# Fitting a helical minibinder to a bacterial ferredoxin

The target is a bacterial protein annotated as a ferredoxin.

Target sequence: MNHQATHTASRSLQACIQMCQDCHTTCLQTLSYCLTQGGEHTEKGHLTTLQDCADICQTSADFMLRESHLHQHTCQACAEICLHCAEHCSKMNDETMQRCADVCRQCAESCREMASMHH

Starting binder, 76 residues: VTLIEILRDDVNEIIEEETSDDLATIIENIDVLAFIIKIIRILNRLTGEVTPEARNVFSRAARSYRRLRRKLERLL

The predicted pose of the binder on its target:
């Protein structure tokens, strides 16, 4: 294994950690926003989806931060859950919800790349 | 390869490792099992259905989690 490959993996890992932390933050801020809006923004499936996405993003970041040997599998799960959250948010005609959807898509892409990096 | 198939293989590997008394291995596997249980619960909520395979992986993960928790307590 050469030093360049190891260095590249470390930078990609750190970028994915940051993206997951940003997505976690965004999902919780969006949850708070939804609670202030009421109506369809407080539909239980919608709120639960935001909470689950925030939860998995934090969990995935934790696994990567401690260098778990299974962090690629947690990233696969995070990518799938973030895509579901993005789809849920994008159905609302709301600028805040669209920004959350964009962040979730970016996180899903980053996690998908991390999950497949060594294959 | 589906996420459930990946998690199933992870549970299988952890069950094969249950004979190990290495604390680092036990602690990591407890964390992985907790993650697997969490993910299956989230997926069931998002999809609205519980497949037989997902139920089986969840049950085996939960049982392994409890066995490893008891083992860790005995070793500490």
């Amino acid at each position: 294994m050469n030093h360049q490959a190891t260095h590249t993996a470390s930078r990609s890992l750190q970028a994915c950690i940051q993206m997951c932390q940003d997505c976690h933050t965004t999902c919780l801020q969006t949850l708070s926003y939804c609670l202030t809006q009421g109506g369809e923004h407080t539909e239980k499936g919608h709120l639960t989806t935001l909470q689950d996405c925030a939860d998995i993003c934090q969990t995935s970041a934790d696994f990567m931060l401690r260098e778990s040997h299974l962090h690629q599998h947690t990233c696969q799960a995070c990518a799938e859950i973030c895509l579901h959250c993005a789809e849920h948010c994008s159905k609302m005609n709301d600028e805040t919800m669209q920004r959350c959807a964009d962040v979730c898509r970016q996180c899903a892409e980053s996690c998908r790349e991390m999950a497949s990096m060594h294959h | 390869v589906t996420l459930i198939e990946i998690l199933r293989d992870d549970v299988n590997e952890i069950i094969e490792e249950e004979t190990s008394d290495d604390l680092a291995t036990i602690i990591e596997n407890i964390d992985v099992l907790a993650f697997i249980i969490k993910i299956i619960r989230i997926l069931n909520r998002l999809t609205g259905e519980v497949t037989p395979e997902a139920r089986n992986v969840f049950s085996r993960a939960a049982r392994s989690y409890r066995r490893l928790r008891r083992k860790l307590e005995r070793l500490l």

The binder's second helix lies along the target's helices. Its F35, I39, I42 and L46 meet largely nonpolar surface, flanked by the charged E28, D31, K38 and R45. The first helix adds L3, I6 and D10, near target H73 to E80.

All structures and outcomes here come from computation, and no affinity has been measured. Each round mutates the parent sequence, meaning the best design so far.

## The second helix

What do F35R, K38Q and I39R do together? F35 rests on target I56, F63, T74 and A77, K38 binds target D55 and T59, and I39 meets target I56 and A77. Predicted affinity falls sharply, and no reliable pose emerges. Burying charges in a nonpolar patch is probably costly, though the mutations cannot be separated.

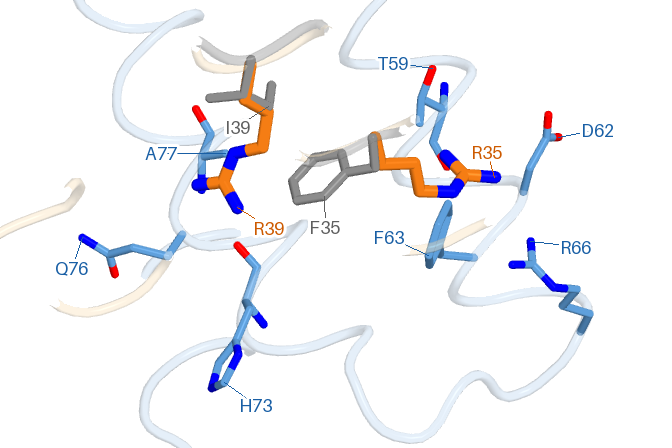
F35R and I39R overlaid on the parent's pose near target T59, F63 and A77, with old side chains gray, new ones orange and target residues blue. The close-ups each come from a single predicted structure, whose polar contacts are dashed; the text follows the consensus of the predictions, so the two can differ.

How do L46M and R69T fare? L46 touches target T49, I81 and H84, while the binder's R69, in its third helix, has no lasting contact. Predicted affinity rises, and this becomes the parent sequence. M46 keeps I81 and H84, and T69 stays off the target. Flexible methionine may fit better, but either mutation could be responsible.

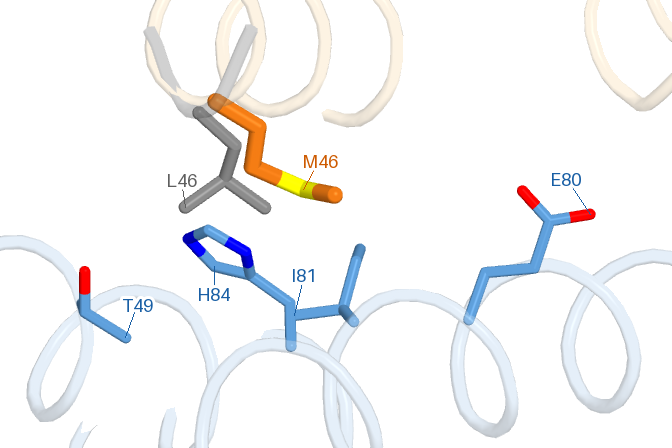
L46M beside target T49, I81 and H84.

## The first helix and its neighbors

What happens with D10I? D10 hydrogen-bonds to target H73. Predicted affinity is much lower. Isoleucine still touches the histidine but cannot accept a hydrogen bond, which likely explains the loss.

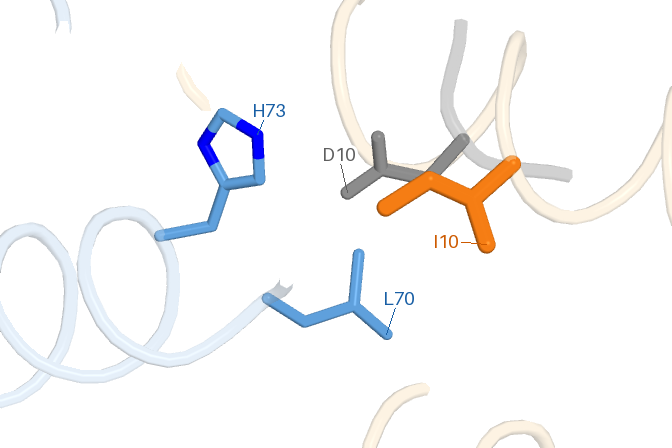
D10I beside target L70 and H73.

What about L3Y with I39G? L3 lies against target Q76, A77 and E80, and I39 against target I56 and A77. The pair comes out far behind in the prediction, without a dependable pose. Tyrosine may crowd the site, and glycine may weaken the helix.

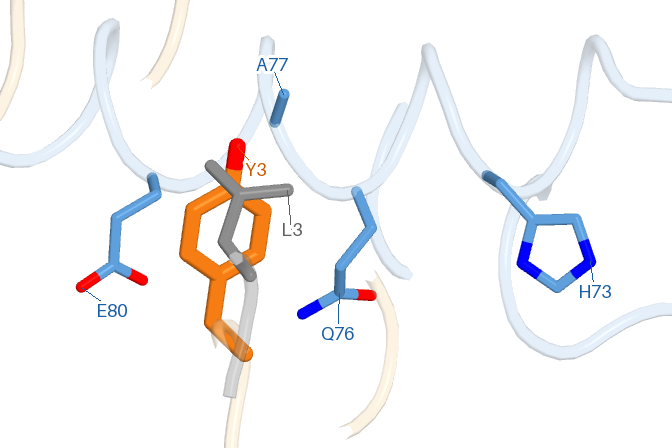
L3Y beside target Q76, A77 and E80.

Where do D10Y, K38T and M46P lead? D10 bonds to target H73, K38 to target D55 and T59, and M46 covers target I81 and H84. Predicted affinity decreases steeply, and placement is uncertain. Both polar groups are replaced and proline disrupts helices, so several causes are plausible.

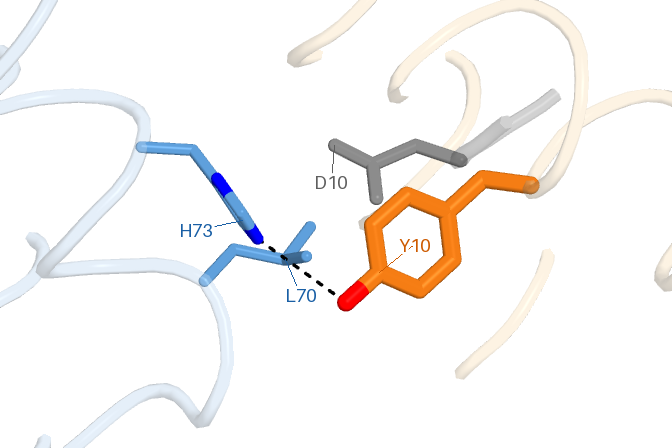
D10Y beside target L70 and H73.

## The polar rim

What follows from T2S, D31Q and A34K? D31 forms a salt bridge with target R66, while T2 and A34 make no steady contact. The set is predicted to boost binding and becomes the parent sequence. Q31 now leans on R66, and S2 and K34 stay clear of the target. The binder's V32 gains target F63, and F35 gains target T59. The helix may settle more snugly, though no single mutation can be credited.

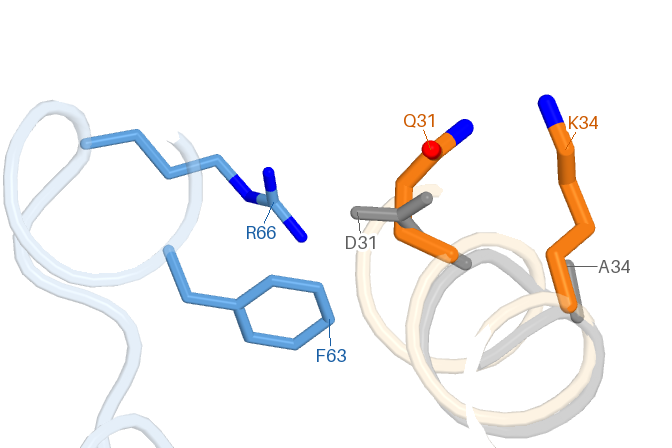
D31Q and A34K with target F63 and R66.

How does R45Y compare? R45 makes a salt bridge with target D52. Predicted affinity falls a long way. Tyrosine touches target G45 and T48 instead, which apparently cannot make up for the charge pair.

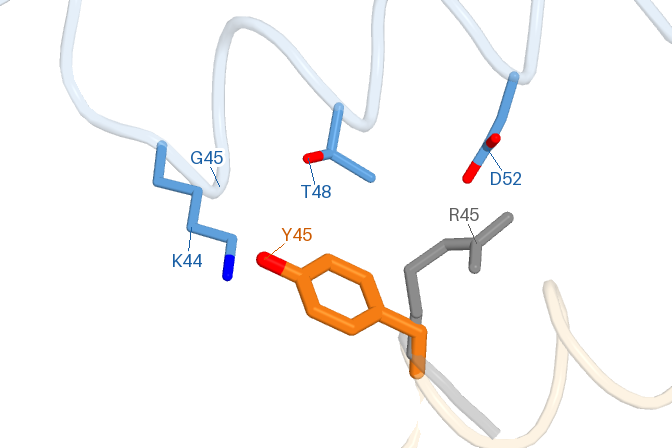
R45Y beside target G45, T48 and D52.

What does D10N do? It swaps the carboxylate bonded to target H73 for a similarly sized amide. Predicted affinity is far lower. N10 loses the bond and only grazes target L70, while F35 loses target T59. Taken with D10I, this suggests that the histidine favors a charged acceptor.

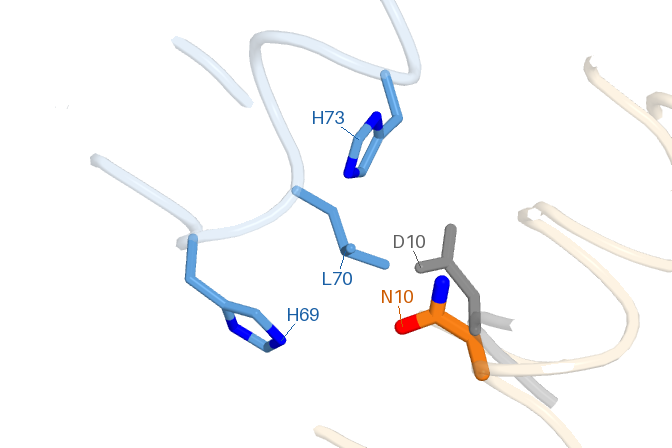
D10N beside target L70 and H73.

What comes of I6N, E28A and I39G? I6 touches target H73, E28 bonds to target R66 and S68, and I39 now meets target A77 and I81. They are predicted to diminish binding greatly. N6 keeps H73 and hydrogen-bonds to target Q76, but A28 loses its partners, G39 merely brushes target I56, and Q31 leaves R66. New packing of D10 on target H73 and L43 on target I81 seemingly cannot compensate.

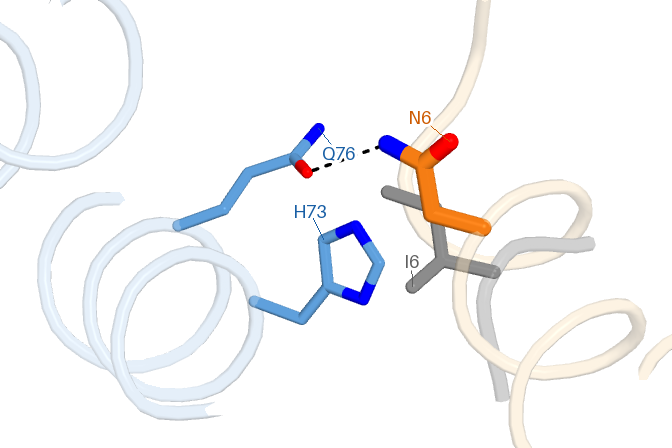
I6N beside target H73 and Q76.

How does Q31E play out? Q31 rests against target R66. Predicted affinity is essentially unchanged, and the parent sequence stays. E31 touches R66 without forming a salt bridge, so charge seems to matter little here.

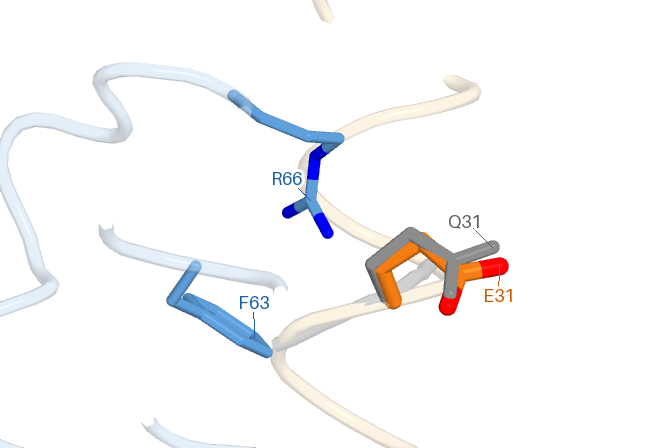
Q31E beside target F63 and R66.

## The central groove and its edges

What results from E28A, V32I and I42L? E28 holds target R66 and S68, V32 meets target F63 and L70, and I42 meets target D52 and I81. Predicted affinity decreases heavily, with no trustworthy pose. E28A appears in another large loss, making it a suspect, but the reshaped nonpolar side chains could also contribute.

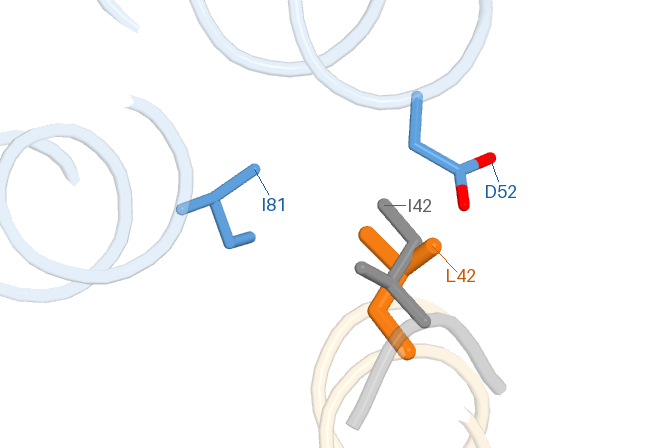
I42L beside target D52 and I81.

And F35H, K38R and M46E? F35 fills the patch around target I56 and F63, K38 binds target D55 and T59, and M46 touches target H84. This variant comes out far behind in the prediction and cannot be placed with confidence. More polar side chains at 35 and 46 may suit their surroundings poorly.

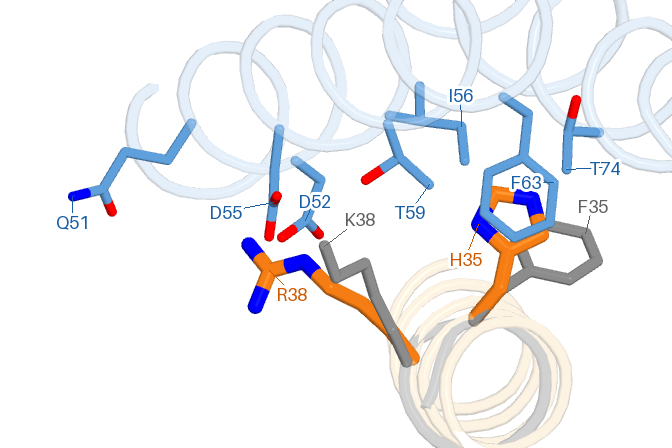
F35H and K38R overlaid on the parent's pose near target D55, I56, T59 and F63.

What is the effect of I39T? I39 sits against target A77 and I81. Predicted affinity increases, and the mutation joins the parent sequence. T39 only skims target I56 and A77, while F35 gains target H73. A smaller side chain may let the phenylalanine seat better. Both variants with glycine here lost ground, although each carried other mutations.

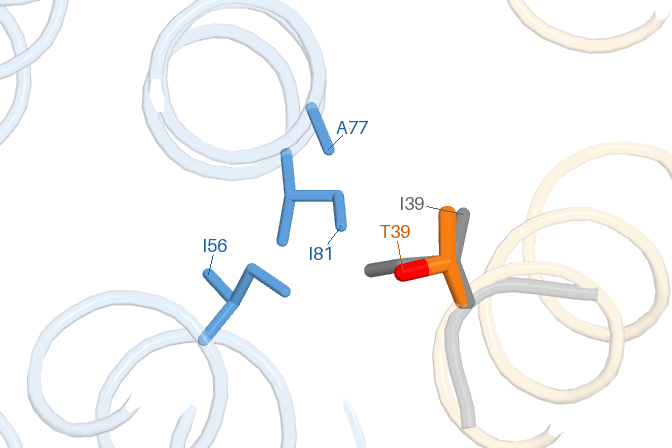
I39T beside target I56, A77 and I81.

How do L3I, F35Y and R45Y behave? L3 touches target A77 and E80, F35 fills the central patch, and R45 contacts target T48 and D52. Predicted affinity falls drastically, leaving the pose unresolved. R45Y was costly alone and could account for this, so the other mutations remain unjudged.

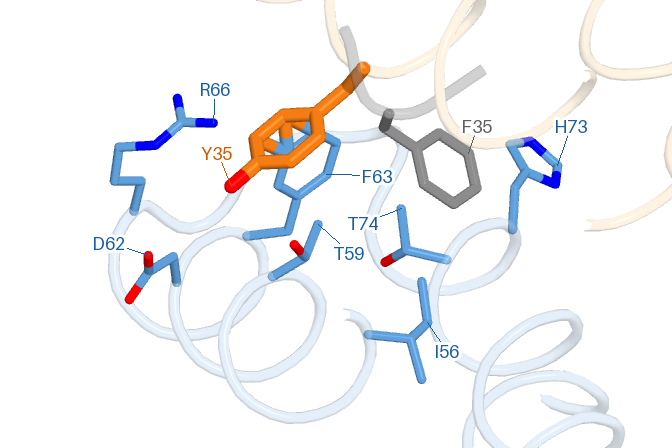
F35Y among target I56, T59, F63 and H73.

What happens with I42V and R45Q? I42 meets target D52 and I81, and R45 pairs with that same aspartate. Predicted affinity is much lower. V42 keeps its partners, but Q45 hardly reaches target T48 or D52, and K38 loses its hydrogen bond to target T59. As with R45Y, the missing salt bridge is the likeliest cause.

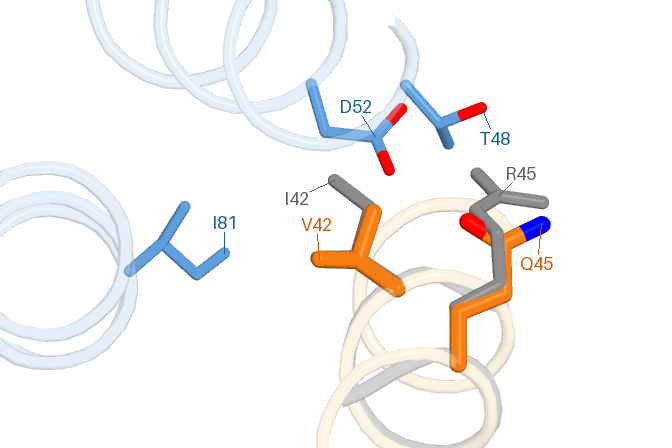
I42V and R45Q beside target T48, D52 and I81.

What do L3M and K38R change? L3 lies on target A77 and E80, and K38 bonds to target D55 and T59. Predicted affinity holds about level, so the parent sequence stays. M3 trades E80 for target Q76, while R38 keeps the T59 bond and touches D55 without a salt bridge. Similar chemistry probably preserves enough of the fit.

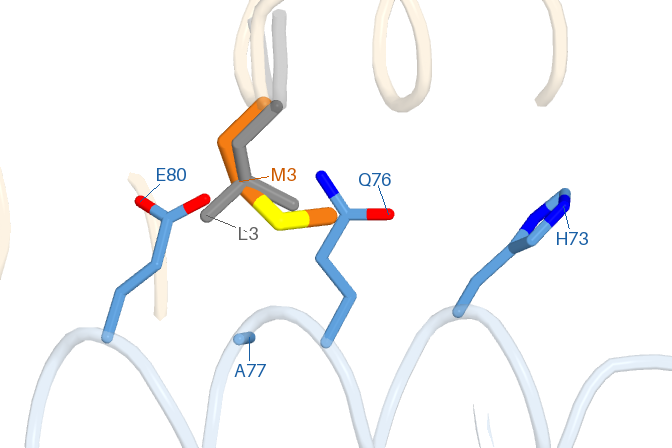
L3M beside target Q76, A77 and E80.

## What this target wants

The best design carries T2S, D31Q, A34K, I39T, L46M and R69T. Its predicted affinity is far higher than the starting design's, and its interface is modelled with confidence.

Final sequence: VSLIEILRDDVNEIIEEETSDDLATIIENIQVLKFIIKTIRILNRMTGEVTPEARNVFSRAARSYRRLTRKLERLL

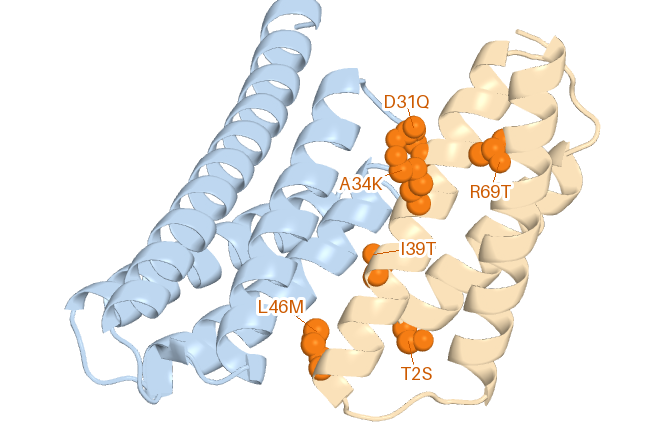
The final complex, with the target pale blue, the binder pale orange and side chains that differ from the start as orange spheres.

The predictions most clearly favor aspartate at binder position 10 for target H73, arginine at 45 for target D52, and threonine over isoleucine at 39. With evidence only from contacts and combined mutations, they also favor phenylalanine at 35 in the central patch, glutamate at 28 for target R66 and S68, and a long basic side chain at 38 for target D55 and T59. Nonpolar residues at 3, 6, 32, 42 and 46 complete the modelled interface, and 31 accepts glutamine or glutamate.

The predictions argue against removing the charge at 10 or 45 and, more tentatively, against charges at 35 and 39 or glycine and proline within the second helix.